Design review of a minibinder against an Agrobacterium DUF1904 family protein

The target was a DUF1904 family protein from Agrobacterium, possibly a single domain of it.

Target sequence: MPTIQIKSDISDLKKRRNICRKMTVIFGRLGVDVRHLLILWQPITQADIYPGPLSIAEMNKAWAGPIAYVSVAISNERSDSWRAQLLQELSDLFADGGRGEYVFIELLPVAASDFSTPMSRQHAPPKGVA

Starting binder sequence: DRRIEVSRRGDLTRVRFTFSIESRRGDVDSYVFVGTYPNFTRRDLRRLRRSLERMYDFQRRRVRERDRREQ

Backbone model:
Amino acid sequence: MPTIQIKSDISDLKKRRNICRKMTVIFGRLGVDVRHLLILWQPITQADIYPGPLSIAEMNKAWAGPIAYVSVAISNERSDSWRAQLLQELSDLFADGGRGEYVFIELLPVAASDFSTPMSRQHAPPKGVA
Amino acid sequence: DRRIEVSRRGDLTRVRFTFSIESRRGDVDSYVFVGTYPNFTRRDLRRLRRSLERMYDFQRRRVRERDRREQ
């Protein structure tokens, strides 16, 4: 069940809705049950971004384009090719080649410990010598 | 594993940096950065490359810390 957090200075609600619609289509094509997809949009401004490994102020001589930070929690059982395809499609959605854009997307595996489930049966507990 | 791709069109330079980091349990954190910059010099590119390497190192340390907590 993917949970998606978007922090972006994109303020046009029509554009925001279109991005979220396209994301839903992308996840559906990749085999995700979109009935459980959760997208949280958090508006930000450039003043909310502080210098770090990729300071926009240090590298962008004049601000001109949109910022998007996208964090996706996904199942840790998704394949390498599945993750690469998702990153490609999401980056194409947010980074359309506009002037001065800055897009960062992370796919974070959902740890099995986040499930309220019985311990894995493949997990042999440490015992005395059996 | 990490890869940087640089392309130019007119006065725009696009940089795409992809990387992934595997935990001890085999979980994989996957990342892409895309930046598009007008009038981007070779000096700007060198500075960006160094910042991207620091980003990679930062995320690798986060995964190692997570591995330690999960031991």

All structures and changes in binding described here were computed, not measured.

The first candidate, Val28Ile/Ser51Asp, scored above the starting design. On the binder's third strand, Ile28 rested against the target's Arg83 as valine had. On the binder's helix, Ser51 had made no stable contact, whereas Asp51 lay against target Ser55 and Ile56, hydrogen bonding to their backbone and to Ser55 itself. A carboxylate is a good acceptor for such groups, though the paired swaps left the credit unassigned. Both were carried forward.

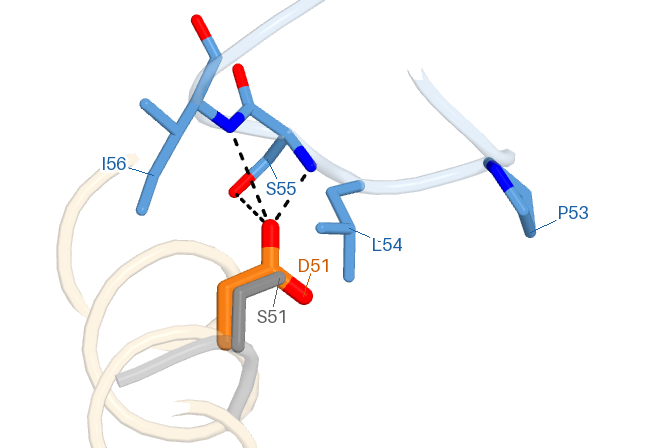
Ser51Asp beside target Pro53, Leu54, Ser55 and Ile56, with the old side chain gray, the new one orange and the target's residues blue. The close-ups each come from a single predicted structure, whose polar contacts are dashed; a bond that most other predictions lack is treated as absent in the text.

Reversing one of those swaps with Asp51Ser was predicted to weaken binding. Serine touched the target's Pro53 and Leu54 but made none of the aspartate's hydrogen bonds, and binder Leu48 lost its contact with target Ile56. Since Ile28 was still present, this comparison showed that Asp51 contributed in its own right, perhaps by tethering the helix to that target loop. Aspartate stayed.

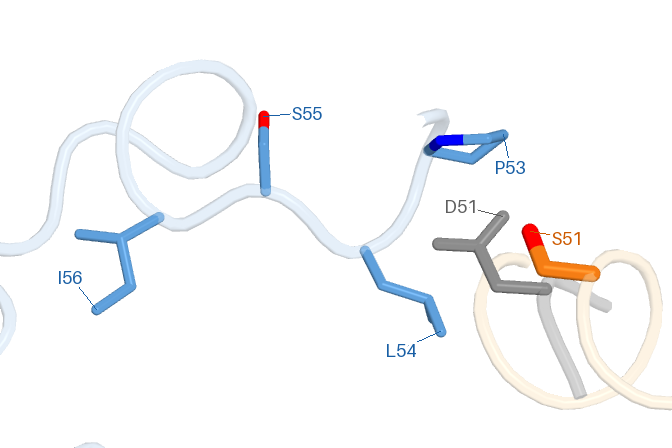
Asp51Ser next to the target stretch from Pro53 to Ile56.

With Met55Asn, the modelled interface deteriorated sharply. Met55, on the binder's helix, had leaned on the target's Phe104. The variant could not be placed on the target with confidence, so its contacts could not be read, but a short polar amide is probably a poor substitute for a long nonpolar side chain beside an aromatic ring.

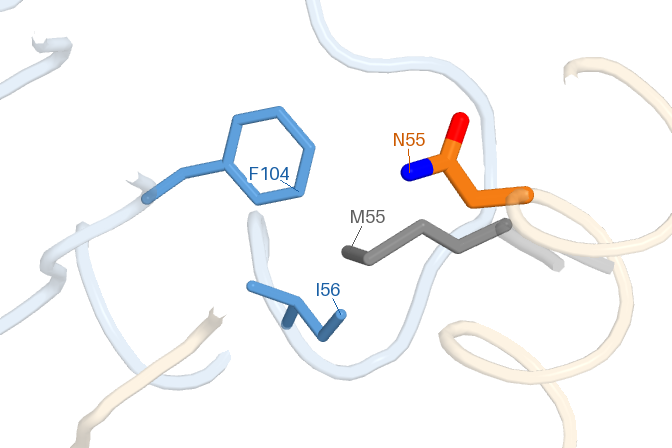
Met55Asn, overlaid on the earlier design's pose, with target Ile56 and Phe104.

Arg47Lys/Leu48Asn also scored far below the best design so far. In the binder's helix, Arg47 had touched target Ser55 and formed a salt bridge with Glu58, while Leu48 had sat against target Ile56. No reliable binding arrangement emerged for this candidate. Lysine keeps the charge with less hydrogen-bonding capacity, and asparagine removes a nonpolar surface and suits helices poorly, so either swap could have been responsible.

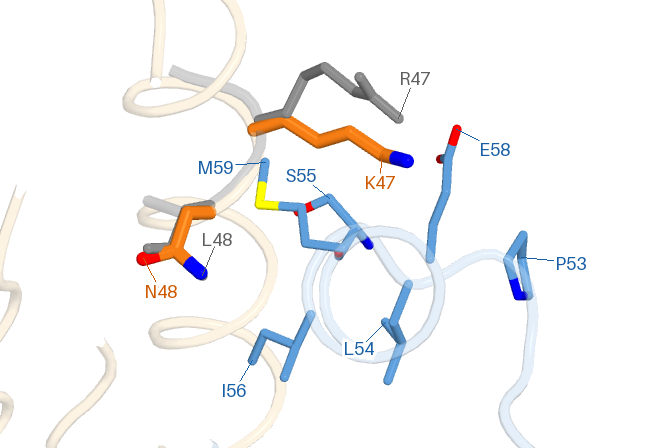
Arg47Lys/Leu48Asn, overlaid on the earlier design's pose, near target Ser55, Ile56, Glu58 and Met59.

Met55Ile was predicted to weaken binding greatly. Isoleucine still reached the target's Phe104, but contacts disappeared elsewhere, between binder Arg14 and target Ala95, binder Thr36 and target Glu101, and binder Asp44 and target Met59. Together with the asparagine result, this suggested that nonpolar character was not enough, and that methionine's length and flexible, unbranched shape mattered.

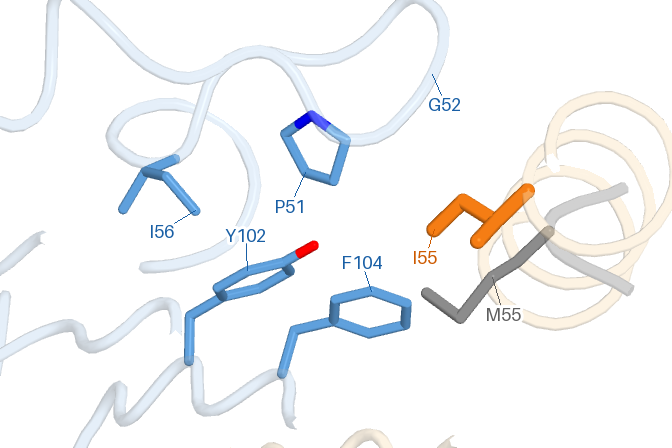
Met55Ile with target Ile56, Tyr102 and Phe104 among the surrounding residues.

Phe40Met, in a binder loop, left the score about level. Phenylalanine had only grazed the target's Met59, and methionine settled against it more fully. The added contact brought no evident benefit, and the swap was not kept.

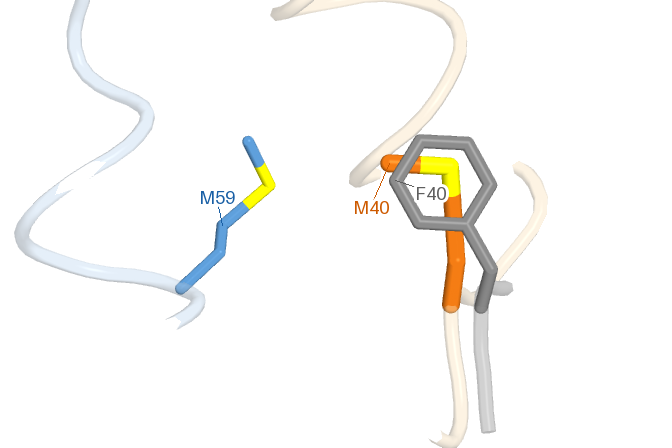
Phe40Met beside target Met59.

The modelled interface improved with Asp29His. At this position on the binder's third strand, both residues lay against the target's Pro109. Elsewhere, binder Gln59 gained a contact with target Phe104, while binder Arg14 stopped packing against target Ala95. A largely neutral ring may suit the nonpolar face of proline better than a carboxylate does, although the contacts did not establish the cause. This candidate became the best design so far.

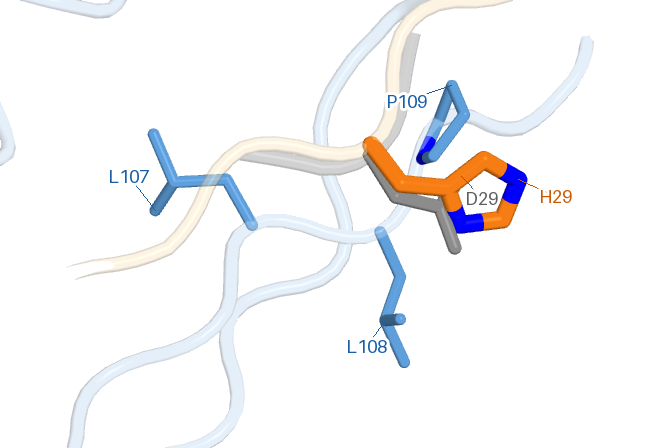
Asp29His alongside target Leu107, Leu108 and Pro109.

Leu12Val made no appreciable difference to predicted binding. The smaller side chain, on the binder's second strand, kept leucine's contact with the target's Arg99. Binder Thr36 gained hydrogen bonds to the target backbone around Gly98 to Glu101, and binder Arg16 lost its bond to target Ser91. The position seemed tolerant of a shorter nonpolar residue, but leucine was retained.

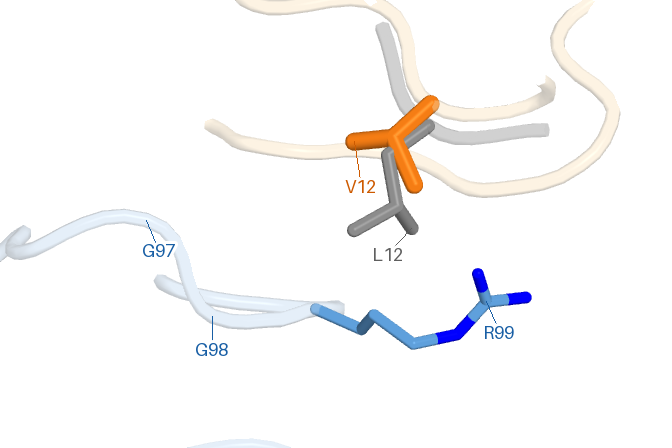
Leu12Val near target Gly97, Gly98 and Arg99.

Asp27Asn/Met55Tyr fell far below the best design so far. On the binder's third strand, Asn27 hydrogen bonded to target Asn76, which aspartate had simply rested against, and it kept the contact with Pro109. Tyr55 touched target Pro53 as well as Phe104. Binder Phe33 now reached Phe104, but binder Phe19 and Gln59 lost it, and binder Ser30 lost its hydrogen bond to target Arg83. The bulky tyrosine may have disturbed the packing around Phe104, consistent with the earlier sensitivity of position 55, though the two swaps were not separated.

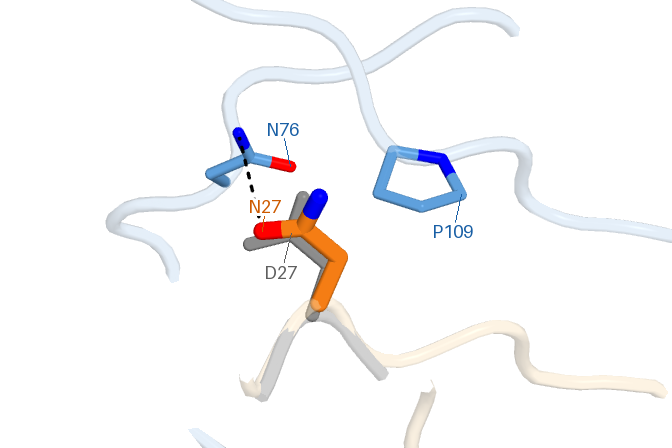
Asp27Asn with target Asn76 and Pro109.

Predicted binding weakened with Asp27Ile/Tyr31Phe, both on the binder's third strand. Ile27 kept the contact with target Pro109 but gave up the one with Asn76. Phe31 lay against target Phe104 and Glu106, just as tyrosine had. Each swap removed a polar group next to a polar target residue, and the loss could have come from either.

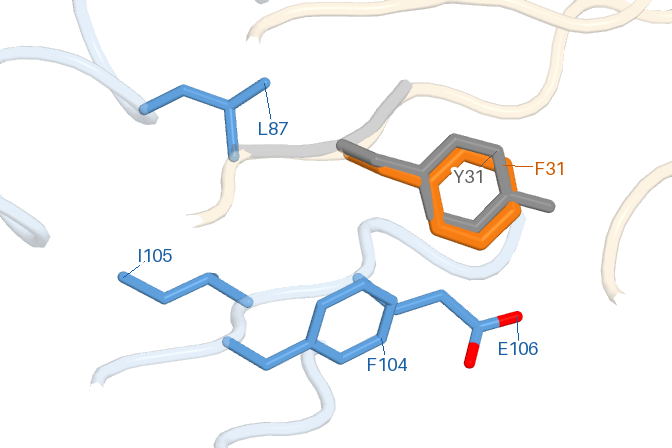
Tyr31Phe with target Leu87, Phe104, Ile105 and Glu106.

Leu48Met scored about the same as the best design so far. In this background, neither leucine nor methionine made a lasting target contact from that spot on the binder's helix. Exchanging similar nonpolar residues therefore had little at the interface to alter, and the swap was set aside.

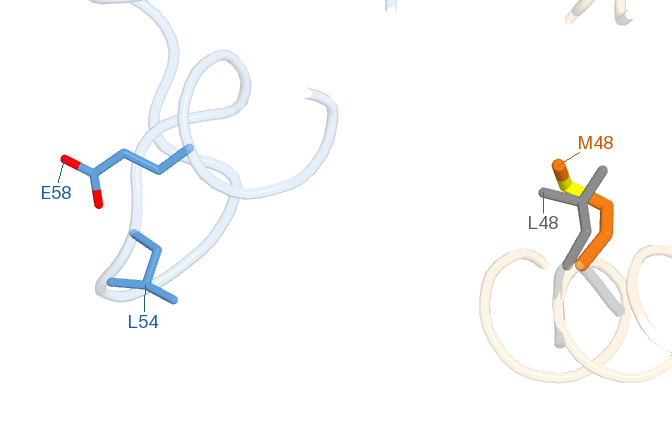
Leu48Met in the vicinity of target Leu54 and Glu58.

The modelled interface was essentially unchanged by Asn39Asp. This binder loop position had no regular contact with the target before or after, so the new charge had no partner. Binder Arg16 again lost its hydrogen bond to target Ser91, apparently at little cost. Asparagine stayed.

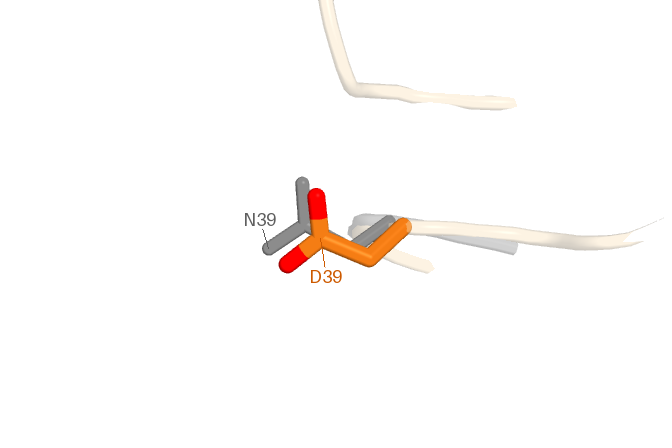
Asn39Asp, with no target residue near enough to be drawn.

Phe19Leu caused a large drop in predicted binding. From the binder's second strand, Phe19 had reached the target's Phe104, whereas leucine held no contact with the target. Binder Gln59 also lost Phe104, and binder Val32 lost target Ser91, while binder Phe40 gained a contact with target Met59. The aromatic ring probably supplied both the reach to meet Phe104 and support for neighbouring binder side chains.

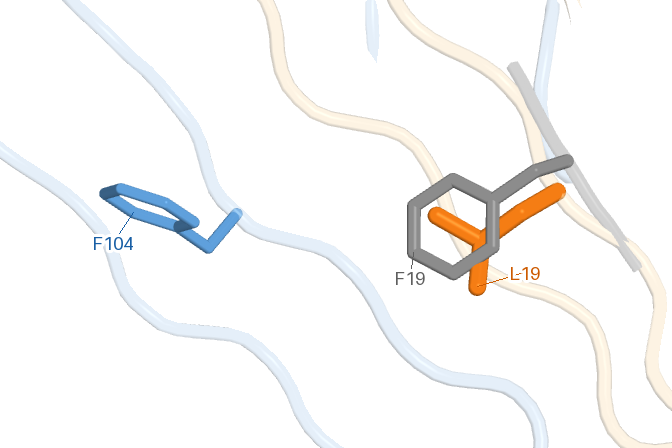
Phe19Leu and target Phe104.

Arg16Gln/Phe33Leu scored below the best design so far. On the binder's second strand, Arg16 had lain along target Gln88 and hydrogen bonded to it and to Ser91, but the shorter glutamine scarcely reached Gln88. On the third strand, Leu33 kept phenylalanine's contact with target Tyr102 and added Phe104. Binder Gln59 lost Phe104, binder Val32 lost Ser91, and binder Arg14 lost its hydrogen bond to the backbone of target Ala95. The missing polar contacts and the missing aromatic ring were both plausible causes.

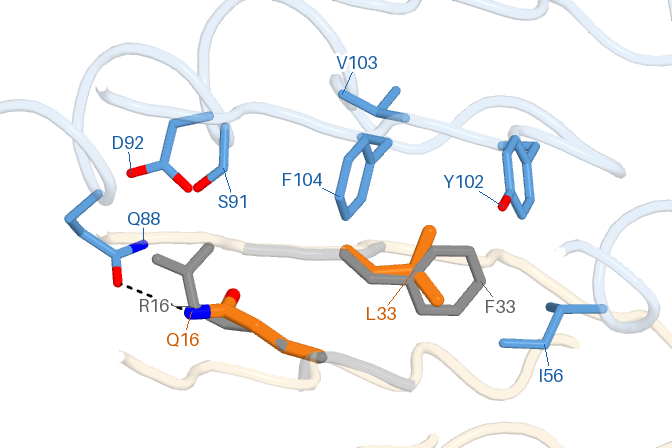
Arg16Gln/Phe33Leu with target Gln88, Ser91, Tyr102 and Phe104.

Tyr31Lys made the modelled interface deteriorate severely. Like tyrosine, the binder's lysine touched target Phe104 and Glu106, and it added a salt bridge to Glu106. Meanwhile binder Arg16 left target Gln88 and paired with Asp92, and the hydrogen bond from binder Ser30 to target Arg83 gave way to simple packing. The new charge pairs evidently did not compensate, perhaps because a thin, charged chain covers Phe104 less well than a broad ring.

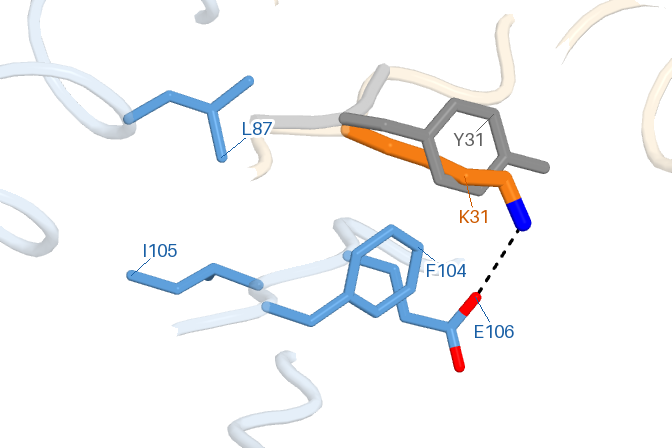
Tyr31Lys among target Leu87, Phe104, Ile105 and Glu106.

Leu12Met/Ile28Met was predicted neither to strengthen nor to weaken binding noticeably. The binder's Met12 stayed against target Arg99 and its Met28 against target Arg83, with only scattered changes around binder Arg16, Ser30 and Thr36. Nonpolar side chains of various shapes can rest along an arginine, which may explain the tolerance. Neither swap was carried forward.

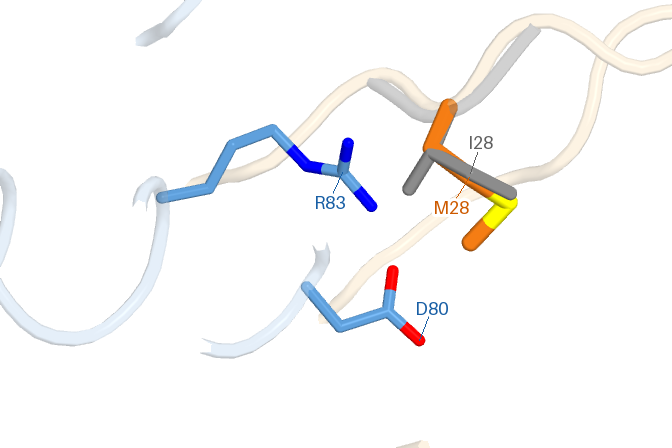
Ile28Met near target Asp80 and Arg83.

Arg14Gly/Arg43Met also scored level with the best design so far. Arg14, on the binder's second strand, had formed a salt bridge with target Asp92 and a hydrogen bond to the backbone of Ala95, and glycine made neither. Position 43 on the binder's helix had no persistent target contact with either residue. The Arg14 interactions thus looked dispensable, although an offsetting effect from Met43 or from the rearranged hydrogen bonds of binder Thr36 could not be excluded. Both arginines were retained.

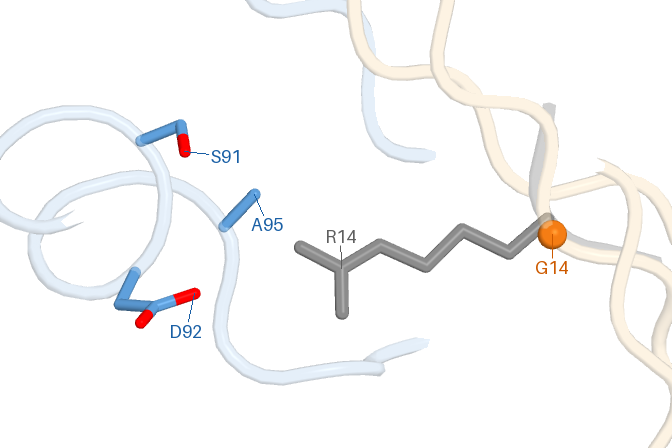
Arg14Gly with target Ser91, Asp92 and Ala95.

With Leu12Met/Phe33Arg, predicted binding weakened drastically. The binder's Met12 now only brushed the target loop from Gly98 to Gly100, while Arg33 still touched target Tyr102. The salt bridge between binder Asp11 and target Arg99 disappeared, as did the contact of binder Phe19 with target Phe104 and the Arg16 bond to target Ser91. Because Met12 had been tolerated in another pairing, the likelier cause was the charge replacing a ring beside the target's aromatic residues, though Phe33Arg was not tested alone.

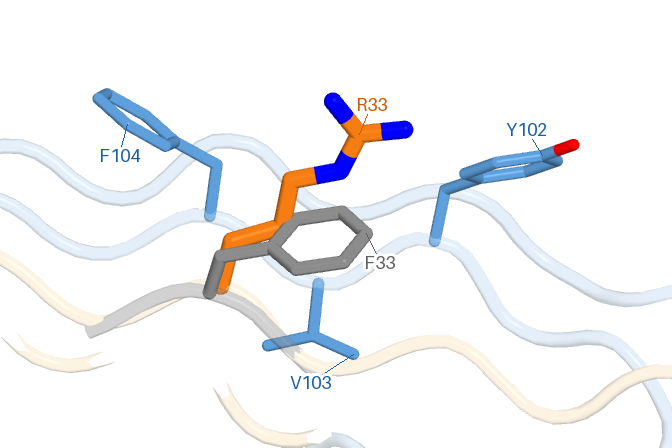
Phe33Arg beside target Tyr102, Val103 and Phe104.

Ile28Thr produced no clear change in the modelled interface. The binder's threonine kept the contact with target Arg83 and added a hydrogen bond to it, while binder Arg16 lost its bond to target Ser91. Position 28 appeared to accept a small polar residue as readily as a nonpolar one, and isoleucine stayed.

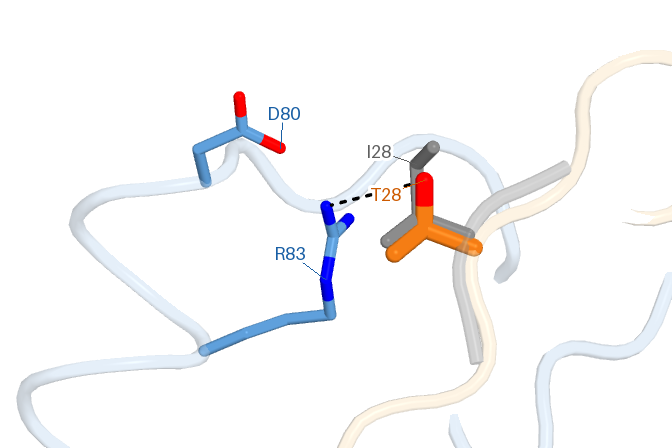
Ile28Thr next to target Asp80 and Arg83.

The best design overall carried Val28Ile/Asp29His/Ser51Asp. It scored far above the starting design, and its interface was predicted with confidence.

Final binder sequence: DRRIEVSRRGDLTRVRFTFSIESRRGDIHSYVFVGTYPNFTRRDLRRLRRDLERMYDFQRRRVRERDRREQ

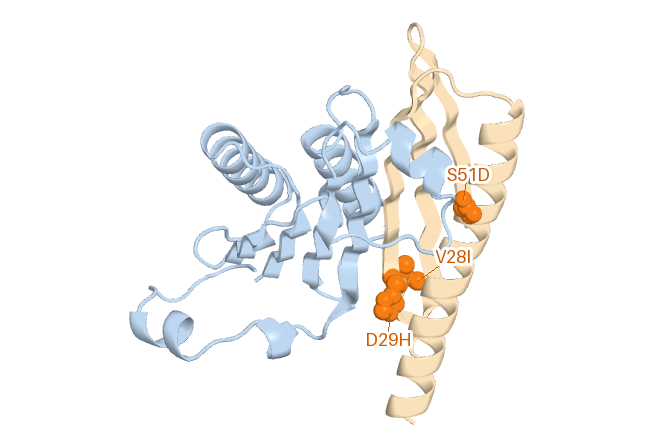
The whole final complex, with the target pale blue, the binder pale orange and the side chains that differ from the start as orange spheres.

For this target, the predictions favored a binder strand running along the edge of the target's sheet. Binder Ser30, Val32, Val34 and Thr36 made backbone hydrogen bonds with target Leu107, Ile105, Val103 and Gly100/Glu101, respectively, and the valines also covered nonpolar surface including target Leu87 and Ala95. These binder positions were never varied, so their importance was inferred from the structures alone.

The clearest side-chain preferences centred on the target's Phe104 and neighbouring Tyr102. The predictions favored aromatic rings at binder positions 19 and 31, probably another at 33, and flexible, unbranched methionine at 55. They argued against shrinking Phe19, putting a short polar or branched residue at 55, or trading a ring for a positive charge, even to gain a salt bridge. Bulky tyrosine at 55 was also suspect.

Around that core, the predictions favored binder His29 against target Pro109 and binder Asp51 by the target loop containing Leu54 and Ser55. In the final model Asp51 only rested against Leu54, so its earlier hydrogen bonds remained an uncertain explanation. Binder Arg16, Asp27 and the Arg47/Leu48 pair seemed safer left alone, though they had lost ground only in double swaps. Binder positions 12, 28, 39 and 40, and probably 14 and 43, tolerated the swaps tried without gain, as did methionine at 48. Overall, the predictions rewarded preserving the fit around the target's Phe104 more consistently than adding polar contacts.